Designing a minibinder for a Legionella sensory histidine kinase

A tyrosine stands out on the target's helical surface, beside a patch of methionine, isoleucine and leucine bordered by lysines and histidines. The target is a Legionella sensory histidine kinase/response regulator, possibly a single domain of it. All structures and binding effects here are computed, and none is measured.

Target sequence: MENNQGKRSSDALENKPDLLNLANFPLLNEQAGLNTANSKSVLAEMLTIMVNDSLPNDLARMKEAHDLNDWESTQNIAHKIKGGAVYLGTVRLKMACQHLEHYWKSGHSELLEPLYQQVITVINDSLEAMNDWLEKHG

Starting binder, 93 residues: SSLEEIFKILAEIARIVQFYVEGIFGDNIDEIDEEKIEKKIEELKEKARNIDDEDLREEALEAIENLVDFLDLLDIVRERKRRRRRRRRRRRR

Folding the sequences together gives this model.
């Protein structure tokens, strides 16, 4: 009947964290950013640098490293992006970068490409969300 | 204990962030002593390395790395505000 199936019949499912589903994390948690910045005016100045300087430059550097198949550099740049995302409330971006970084450090390689593509998608979505916020409050 | 050690580190990280934010966006942009802050960060790294619990040690070190990367972003903001102040002073003369 059910015997050898009662345990680990779907080992891949139980051991496969859902690293590629970030839809439940917000693109921008305003309150988290306000906790860092203490005002919308200061948060706007920080997000402006993120949108116009820091994140576009890191995106370009990440794409270049990826084009050279340099995963160590690619995940190092994701680590750098995570530092700002932690404090400014771009939660989905933080999670995307963290998943790529931690997966690389685990020594596995199977998911590197989809995790990278997720980071690229979330960067662009986060830029849009930050620009939308700036248009309303900037 | 390891928990007490990481709590102290996280508390100091929060103070550094607030000090930096207040320095940049208040009237005292030139009062941030970068060398003193860098020395404080190295002290935090050393304290983190001495945490006995491996998981808490790695968490503390990651928090310090996130702080450093965020301060680098804030330095971009800081430098742009400094350039704007220098240009305004030159025009008044």
């Amino acid at each position: 009947m059910e015997n050898n199936q009662g345990k680990r019949s779907s080992d891949a499912l139980e051991n496969k964290p859902d690293l590629l589903n970030l839809a439940n994390f917000p693109l921008l948690n305003e309150q988290a950013g306000l906790n860092t910045a203490n005002s919308k005016s200061v948060l706007a100045e920080m997000l402006t640098i993120m949108v116009n300087d820091s994140l576009p430059n890191d995106l370009a550097r990440m794409k270049e490293a990826h084009d050279l198949n340099d995963w160590e550099s690619t995940q190092n740049i994701a680590h750098k992006i995570k530092g700002g995302a932690v404090y400014l409330g771009t939660v989905r971006l933080k999670m995307a970068c963290q998943h790529l970084e931690h997966y690389w450090k685990s020594g596995h390689s199977e998911l590197l490409e989809p995790l990278y593509q997720q980071v690229i998608t979330v960067i662009n979505d986060s830029l849009e969300a930050m620009n939308d916020w700036l248009e309303k409050h900037g | 204990s390891s928990l007490e050690e990481i709590f102290k580190i996280l508390a100091e990280i929060a103070r550094i962030v607030q000090f930096y934010v207040e320095g940049i966006f208040g009237d005292n942009i030139d009062e941030i002593d970068e060398e003193k802050i860098e020395k404080k960060i190295e002290e935090l790294k050393e304290k983190a390395r001495n945490i006995d619990d491996e998981d808490l040690r790695e968490e503390a070190l990651e928090a310090i790395e996130n702080l450093v990367d965020f301060l680098d972003l804030l330095d971009i903001v800081r430098e742009r505000k400094r350039r704007r102040r220098r240009r305004r002073r030159r025009r008044r003369r």

The binder meets the target through helix 1, which carries V17, Q18, V21 and F25, and helix 3, whose contacts run from E62 to K81. Each step mutates the baseline, meaning the best binder so far, and is compared with it.

1. Do F25Q and N66Y cost us anything in binding? Yes, the predicted loss is large. The tyrosine gains a hydrogen bond to target K82 and rests on V86, but glutamine keeps only V42 of the phenylalanine's target partners V42, E45 and M46. Lost hydrophobic cover may be responsible, though either mutation could contribute.

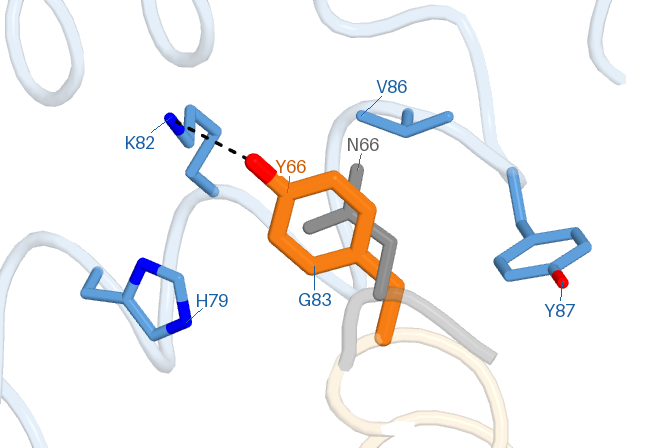
N66Y near target K82, G83 and V86, with the old side chain gray, the new one orange and target residues blue. These views use one predicted model apiece and draw its polar contacts as dashes; the text follows the consensus of the predictions, so the two can differ.

2. Should E31D with N66D be considered a gain-of-binding variant? Yes, it is predicted to gain binding and becomes the baseline. Loop position 31 has no lasting target contact either way. Position 66 trades contact with target G83 for V86 and a salt bridge to K82, while binder E62 gains a hydrogen bond to target H102. The new charge pair is the likeliest explanation.

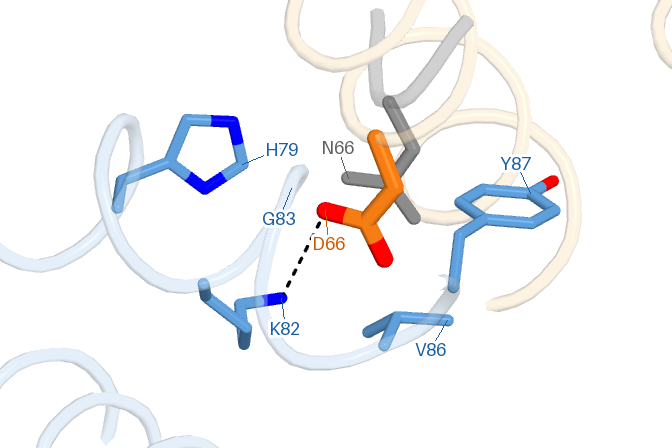
N66D with target K82, G83 and V86.

3. Would you keep D69P with L74R or drop it? Drop it; predicted binding suffers badly. Proline rests on target K80, which aspartate only grazed, but tends to distort helices. Arginine gives up the leucine's hydrophobic contact with target M46. Binder Q18 also loses its hydrogen bonds to target T36 and N38, suggesting a wider disturbance.

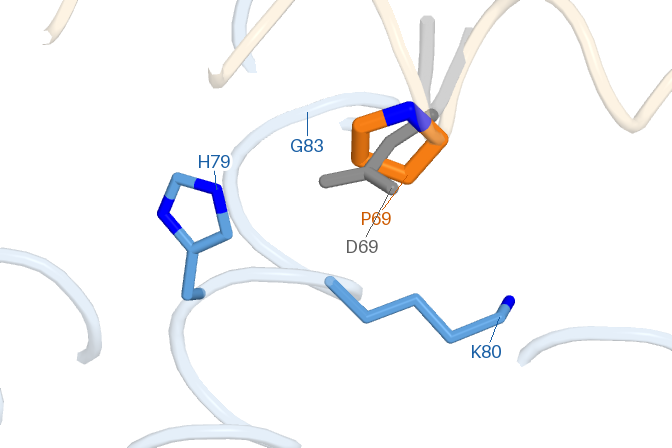
D69P beside target H79, K80 and G83.

4. Is there a binding cost to F25K with D66N? Yes, modelled binding falls. Asparagine undoes the salt bridge to target K82, and lysine keeps target V42 but leaves E45 and M46. Removing either the charge pair or the aromatic ring could account for it.

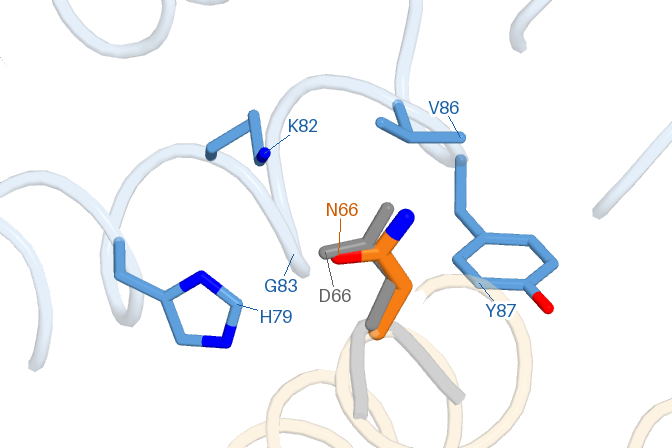
D66N near target K82, G83 and V86.

5. Does E62D with R80A count as a gain? No, predicted binding is about neutral, so the baseline stands. The shorter acid still pairs with target K82 but loses the H102 hydrogen bond. Alanine gives up the arginine's contact with target I49 and salt bridge to target D53. These lost contacts appear dispensable.

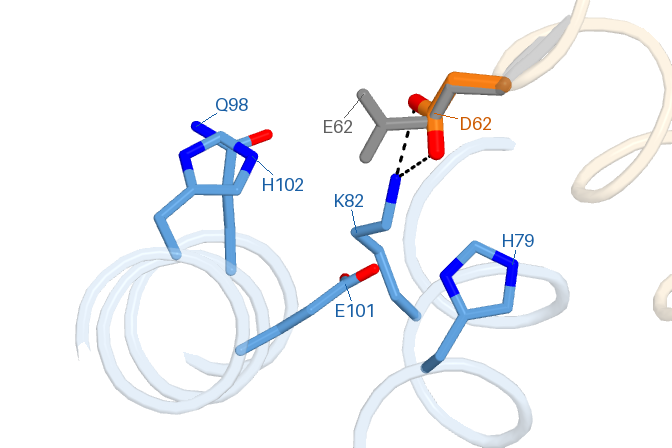
D62 replacing E62 near target K82, E101 and H102.

6. Keep or drop D55E with R80A? Either way; computed binding hardly shifts, and the baseline stays. Neither acid at binder position 55 engages the target, and alanine only brushes target I49. Again the bridge to target D53 seems to matter little, perhaps because water competes for it.

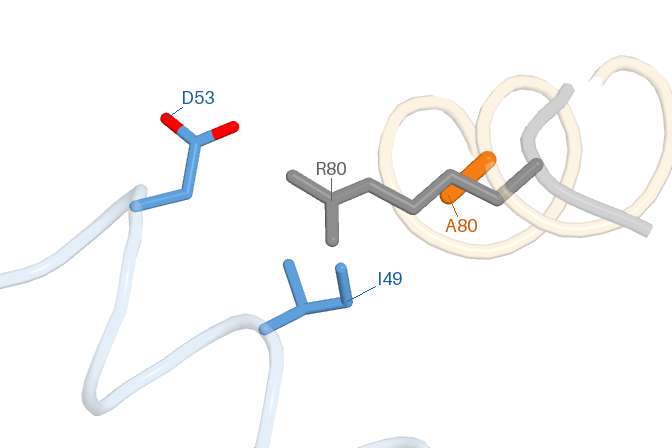
R80A beside target I49 and D53.

7. Do E65D and F70I cost us binding? Yes, a great deal in the prediction. Aspartate preserves the hydrogen bond and contact with target H79. Isoleucine still meets target Y87 and L88 but no longer reaches T36, so suspicion falls on losing the broad phenylalanine ring.

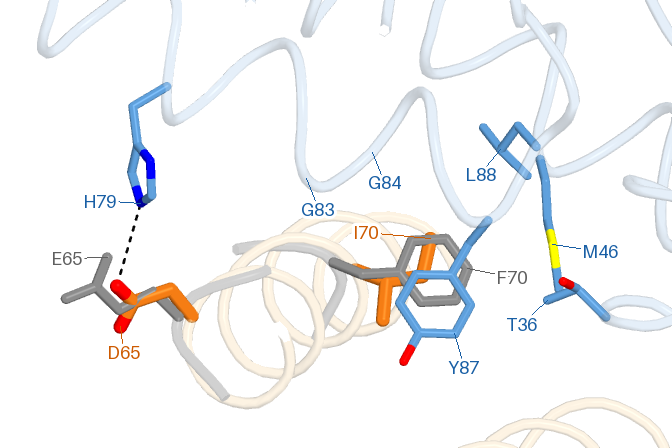
F70I and E65D among target T36, H79, Y87 and L88.

8. Is D69N with L74Q a gain-of-binding variant? No, predicted binding drops sharply. Asparagine adds a hydrogen bond to the backbone of target H79, which aspartate scarcely met. Glutamine still lies against target M46, but a polar amide is probably a poor replacement for leucine beside methionine.

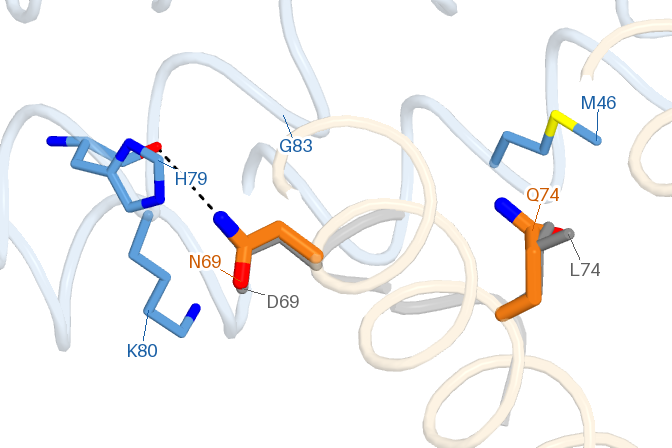
D69N and L74Q with target M46 and H79.

9. Would you keep V21M, D66Y and L74I together? Drop them; modelled binding is far weaker. Positions 21 and 74 both retain target M46, and methionine adds A37. Tyrosine replaces the salt bridge to target K82 with a hydrogen bond and packing. The lost charge may matter, but three mutations blur the cause.

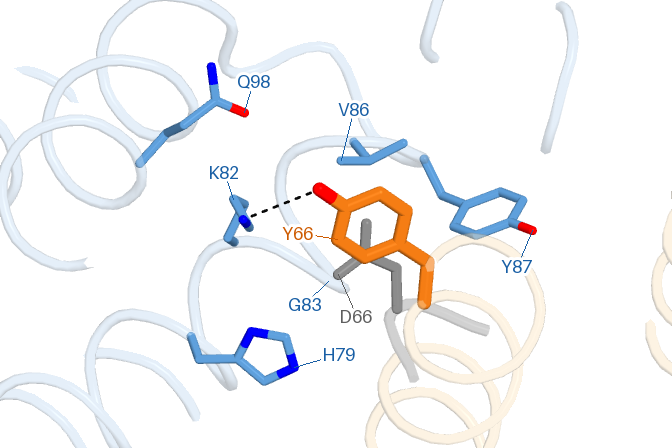
D66Y against target K82 and V86.

10. Do we lose anything with E62L, D66E and L67F? Yes, the computed loss is severe. Glutamate 66 keeps its bridge to target K82 but leaves V86, and position 67 just skims target Y87 before and after. Leucine 62 forfeits both its K82 bridge and H102 hydrogen bond, suggesting that this polar corner favors an acid.

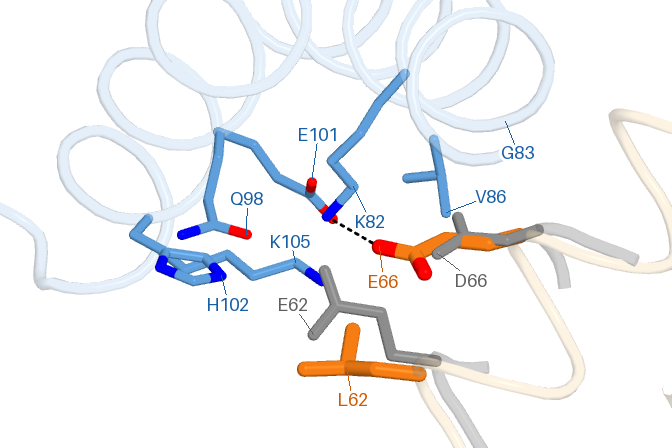
D66E and E62L near target K82, V86 and H102.

11. Should E62K, E65F and V77A be considered a gain? No, they are predicted to lose much binding. Lysine 62 leaves the target, plausibly repelled by its K82. Phenylalanine cannot supply the glutamate's hydrogen bond to target H79, and alanine nearly loses the valine's contact with target I49. All three may contribute.

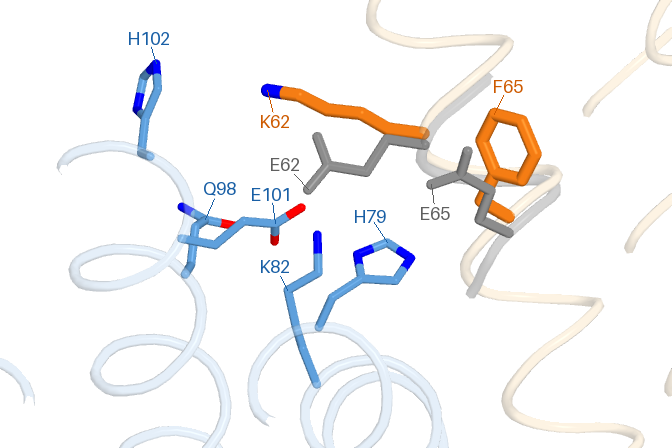
E62K and E65F near target H79, K82 and H102.

12. Is E65S with F70Y one to keep? Drop it; predicted binding falls steeply. Serine still hydrogen bonds to target H79, with less packing. Tyrosine keeps target Y87 and L88 and swaps T36 for M46, while binder Q18 loses its bond to the T36 backbone. The added hydroxyl may fit poorly here.

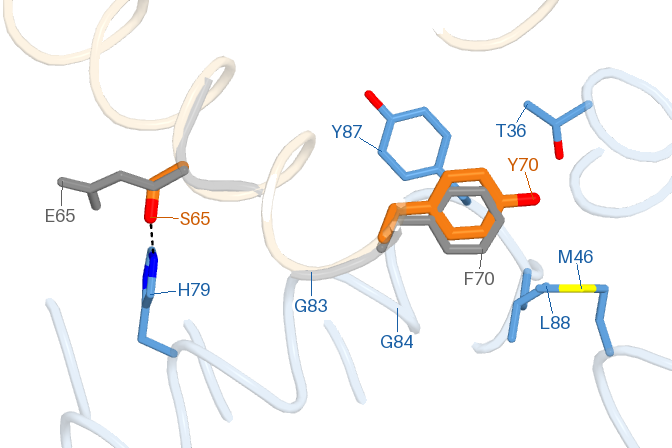
F70Y and E65S among target T36, M46, H79, Y87 and L88.

13. Do V21I and F25I carry a binding cost? Yes, a large one in the model. Position 21 moves from target M46 to A37 and N38, and position 25 keeps only target V42. Both remain hydrophobic, so shape and reach probably matter as well.

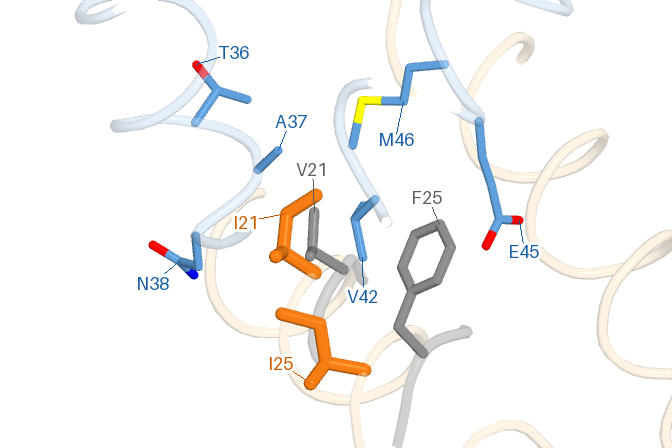
V21I and F25I near target A37, N38, V42 and M46.

14. Is D53G with L73F a gain-of-binding variant? Yes, predicted binding improves, giving a new baseline. Binder position 53 lies in a loop without steady target contact. Leucine 73 only grazed target S54, whereas phenylalanine settles against M46, I49, M50, S54 and L88. Filling this largely hydrophobic hollow probably outweighs binder I76 losing target I49.

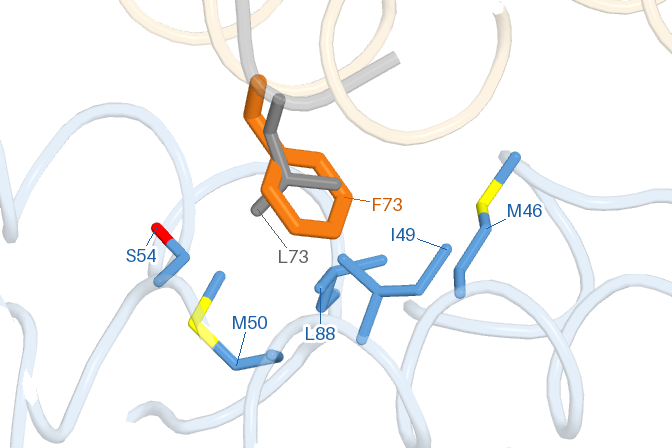
L73F with target M46, I49, M50, S54 and L88.

15. Would you keep I13M, Y20K and R85L? Keep them; computed binding improves, and they join the baseline. Position 13 still only brushes target Y87, and the other two have no lasting target contact. Binder L67 gains target Y87, while binder F25 loses target M46 and binder K81 its bridge to target E45. These contacts do not clearly explain the gain.

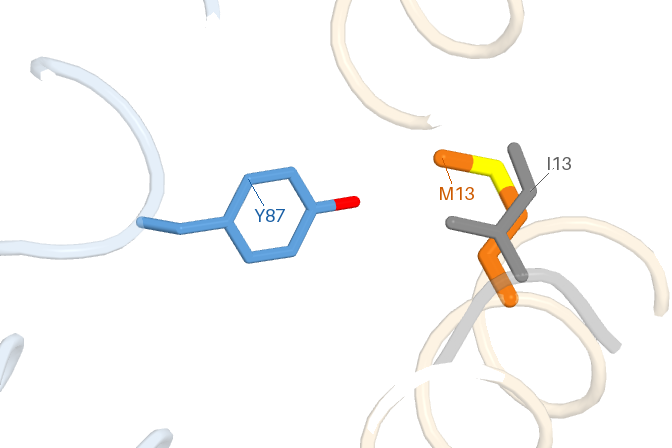
I13M beside target Y87.

16. Do M13I and D69N cost us anything? No real cost; predicted binding holds and the baseline stays. Position 13 remains marginal. Asparagine keeps the hydrogen bond that aspartate now makes to target H79, adding one to its backbone and contact with target K80. This tolerance points to L74Q as the likelier problem in step 8.

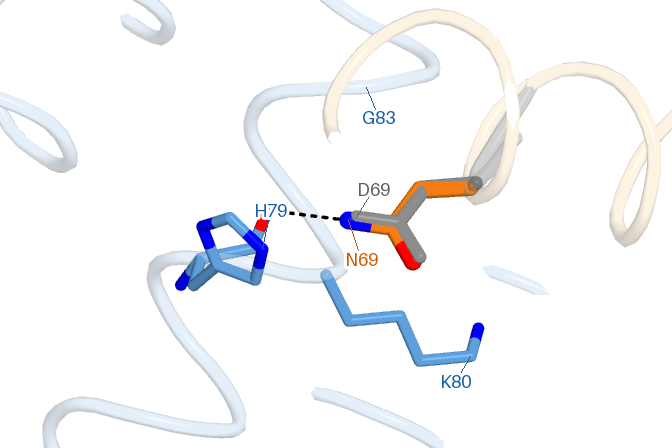
D69N with target H79 and K80.

17. Does E65D with R80N qualify as a gain? No, modelled binding is roughly neutral, leaving the baseline in place. Aspartate nearly loses target H79, and asparagine keeps target I49 without the bridge to target D53. Both positions look forgiving, which further implicates F70I in step 7.

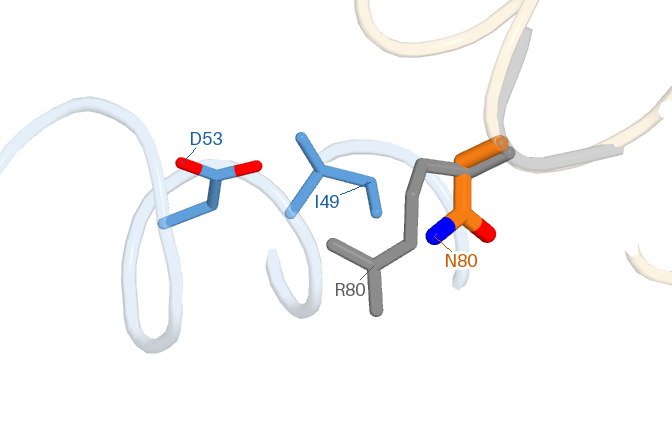
R80N beside target I49 and D53.

18. Keep or drop L67I, F70S and R80E? Drop them; predicted binding suffers greatly. Isoleucine leaves target Y87, and glutamate keeps target I49 but cannot pair with the acidic target D53. Serine retains only Y87 of the phenylalanine's three target partners. Given the earlier tolerance at position 80, lost hydrophobic packing is the likelier cause.

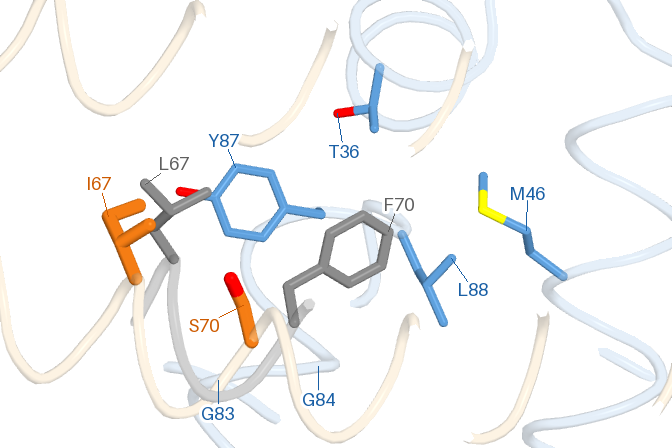
F70S and L67I near target T36, Y87 and L88.

The best design comes from step 15 and carries I13M, Y20K, E31D, D53G, N66D, L73F and R85L. It is predicted to bind far better than the start, with a confidently modelled interface.

Final binder: SSLEEIFKILAEMARIVQFKVEGIFGDNIDDIDEEKIEKKIEELKEKARNIDGEDLREEALEAIEDLVDFLDFLDIVRERKRRRLRRRRRRRR

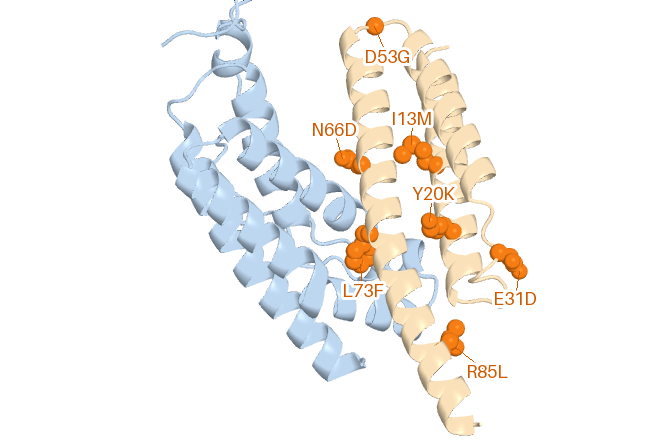
The final complex, with the target pale blue, the binder pale orange and side chains that differ from the start as orange spheres.

What does this target want from a binder? The predictions favor a hydrophobic center: binder F70 against target T36, Y87 and L88, and binder F73 in the hollow around target M46, I49 and M50. Around these, binder V21 and L74 cover target M46, F25 covers V42, V77 meets I49, and V17 and L67 meet Y87. At the edges they favor acids at binder 62 and 66 facing target K82, with aspartate at 66, and binder Q18 hydrogen bonding to target N35, T36 and N38.

Binder positions 65, 69 and 80 appear to tolerate some small or polar replacements. The predictions argue against replacing binder F25 or F70, putting polar groups at 74, removing the acids facing target K82, or placing proline at 69. Since mutations always came in groups, each single-position preference remains an inference.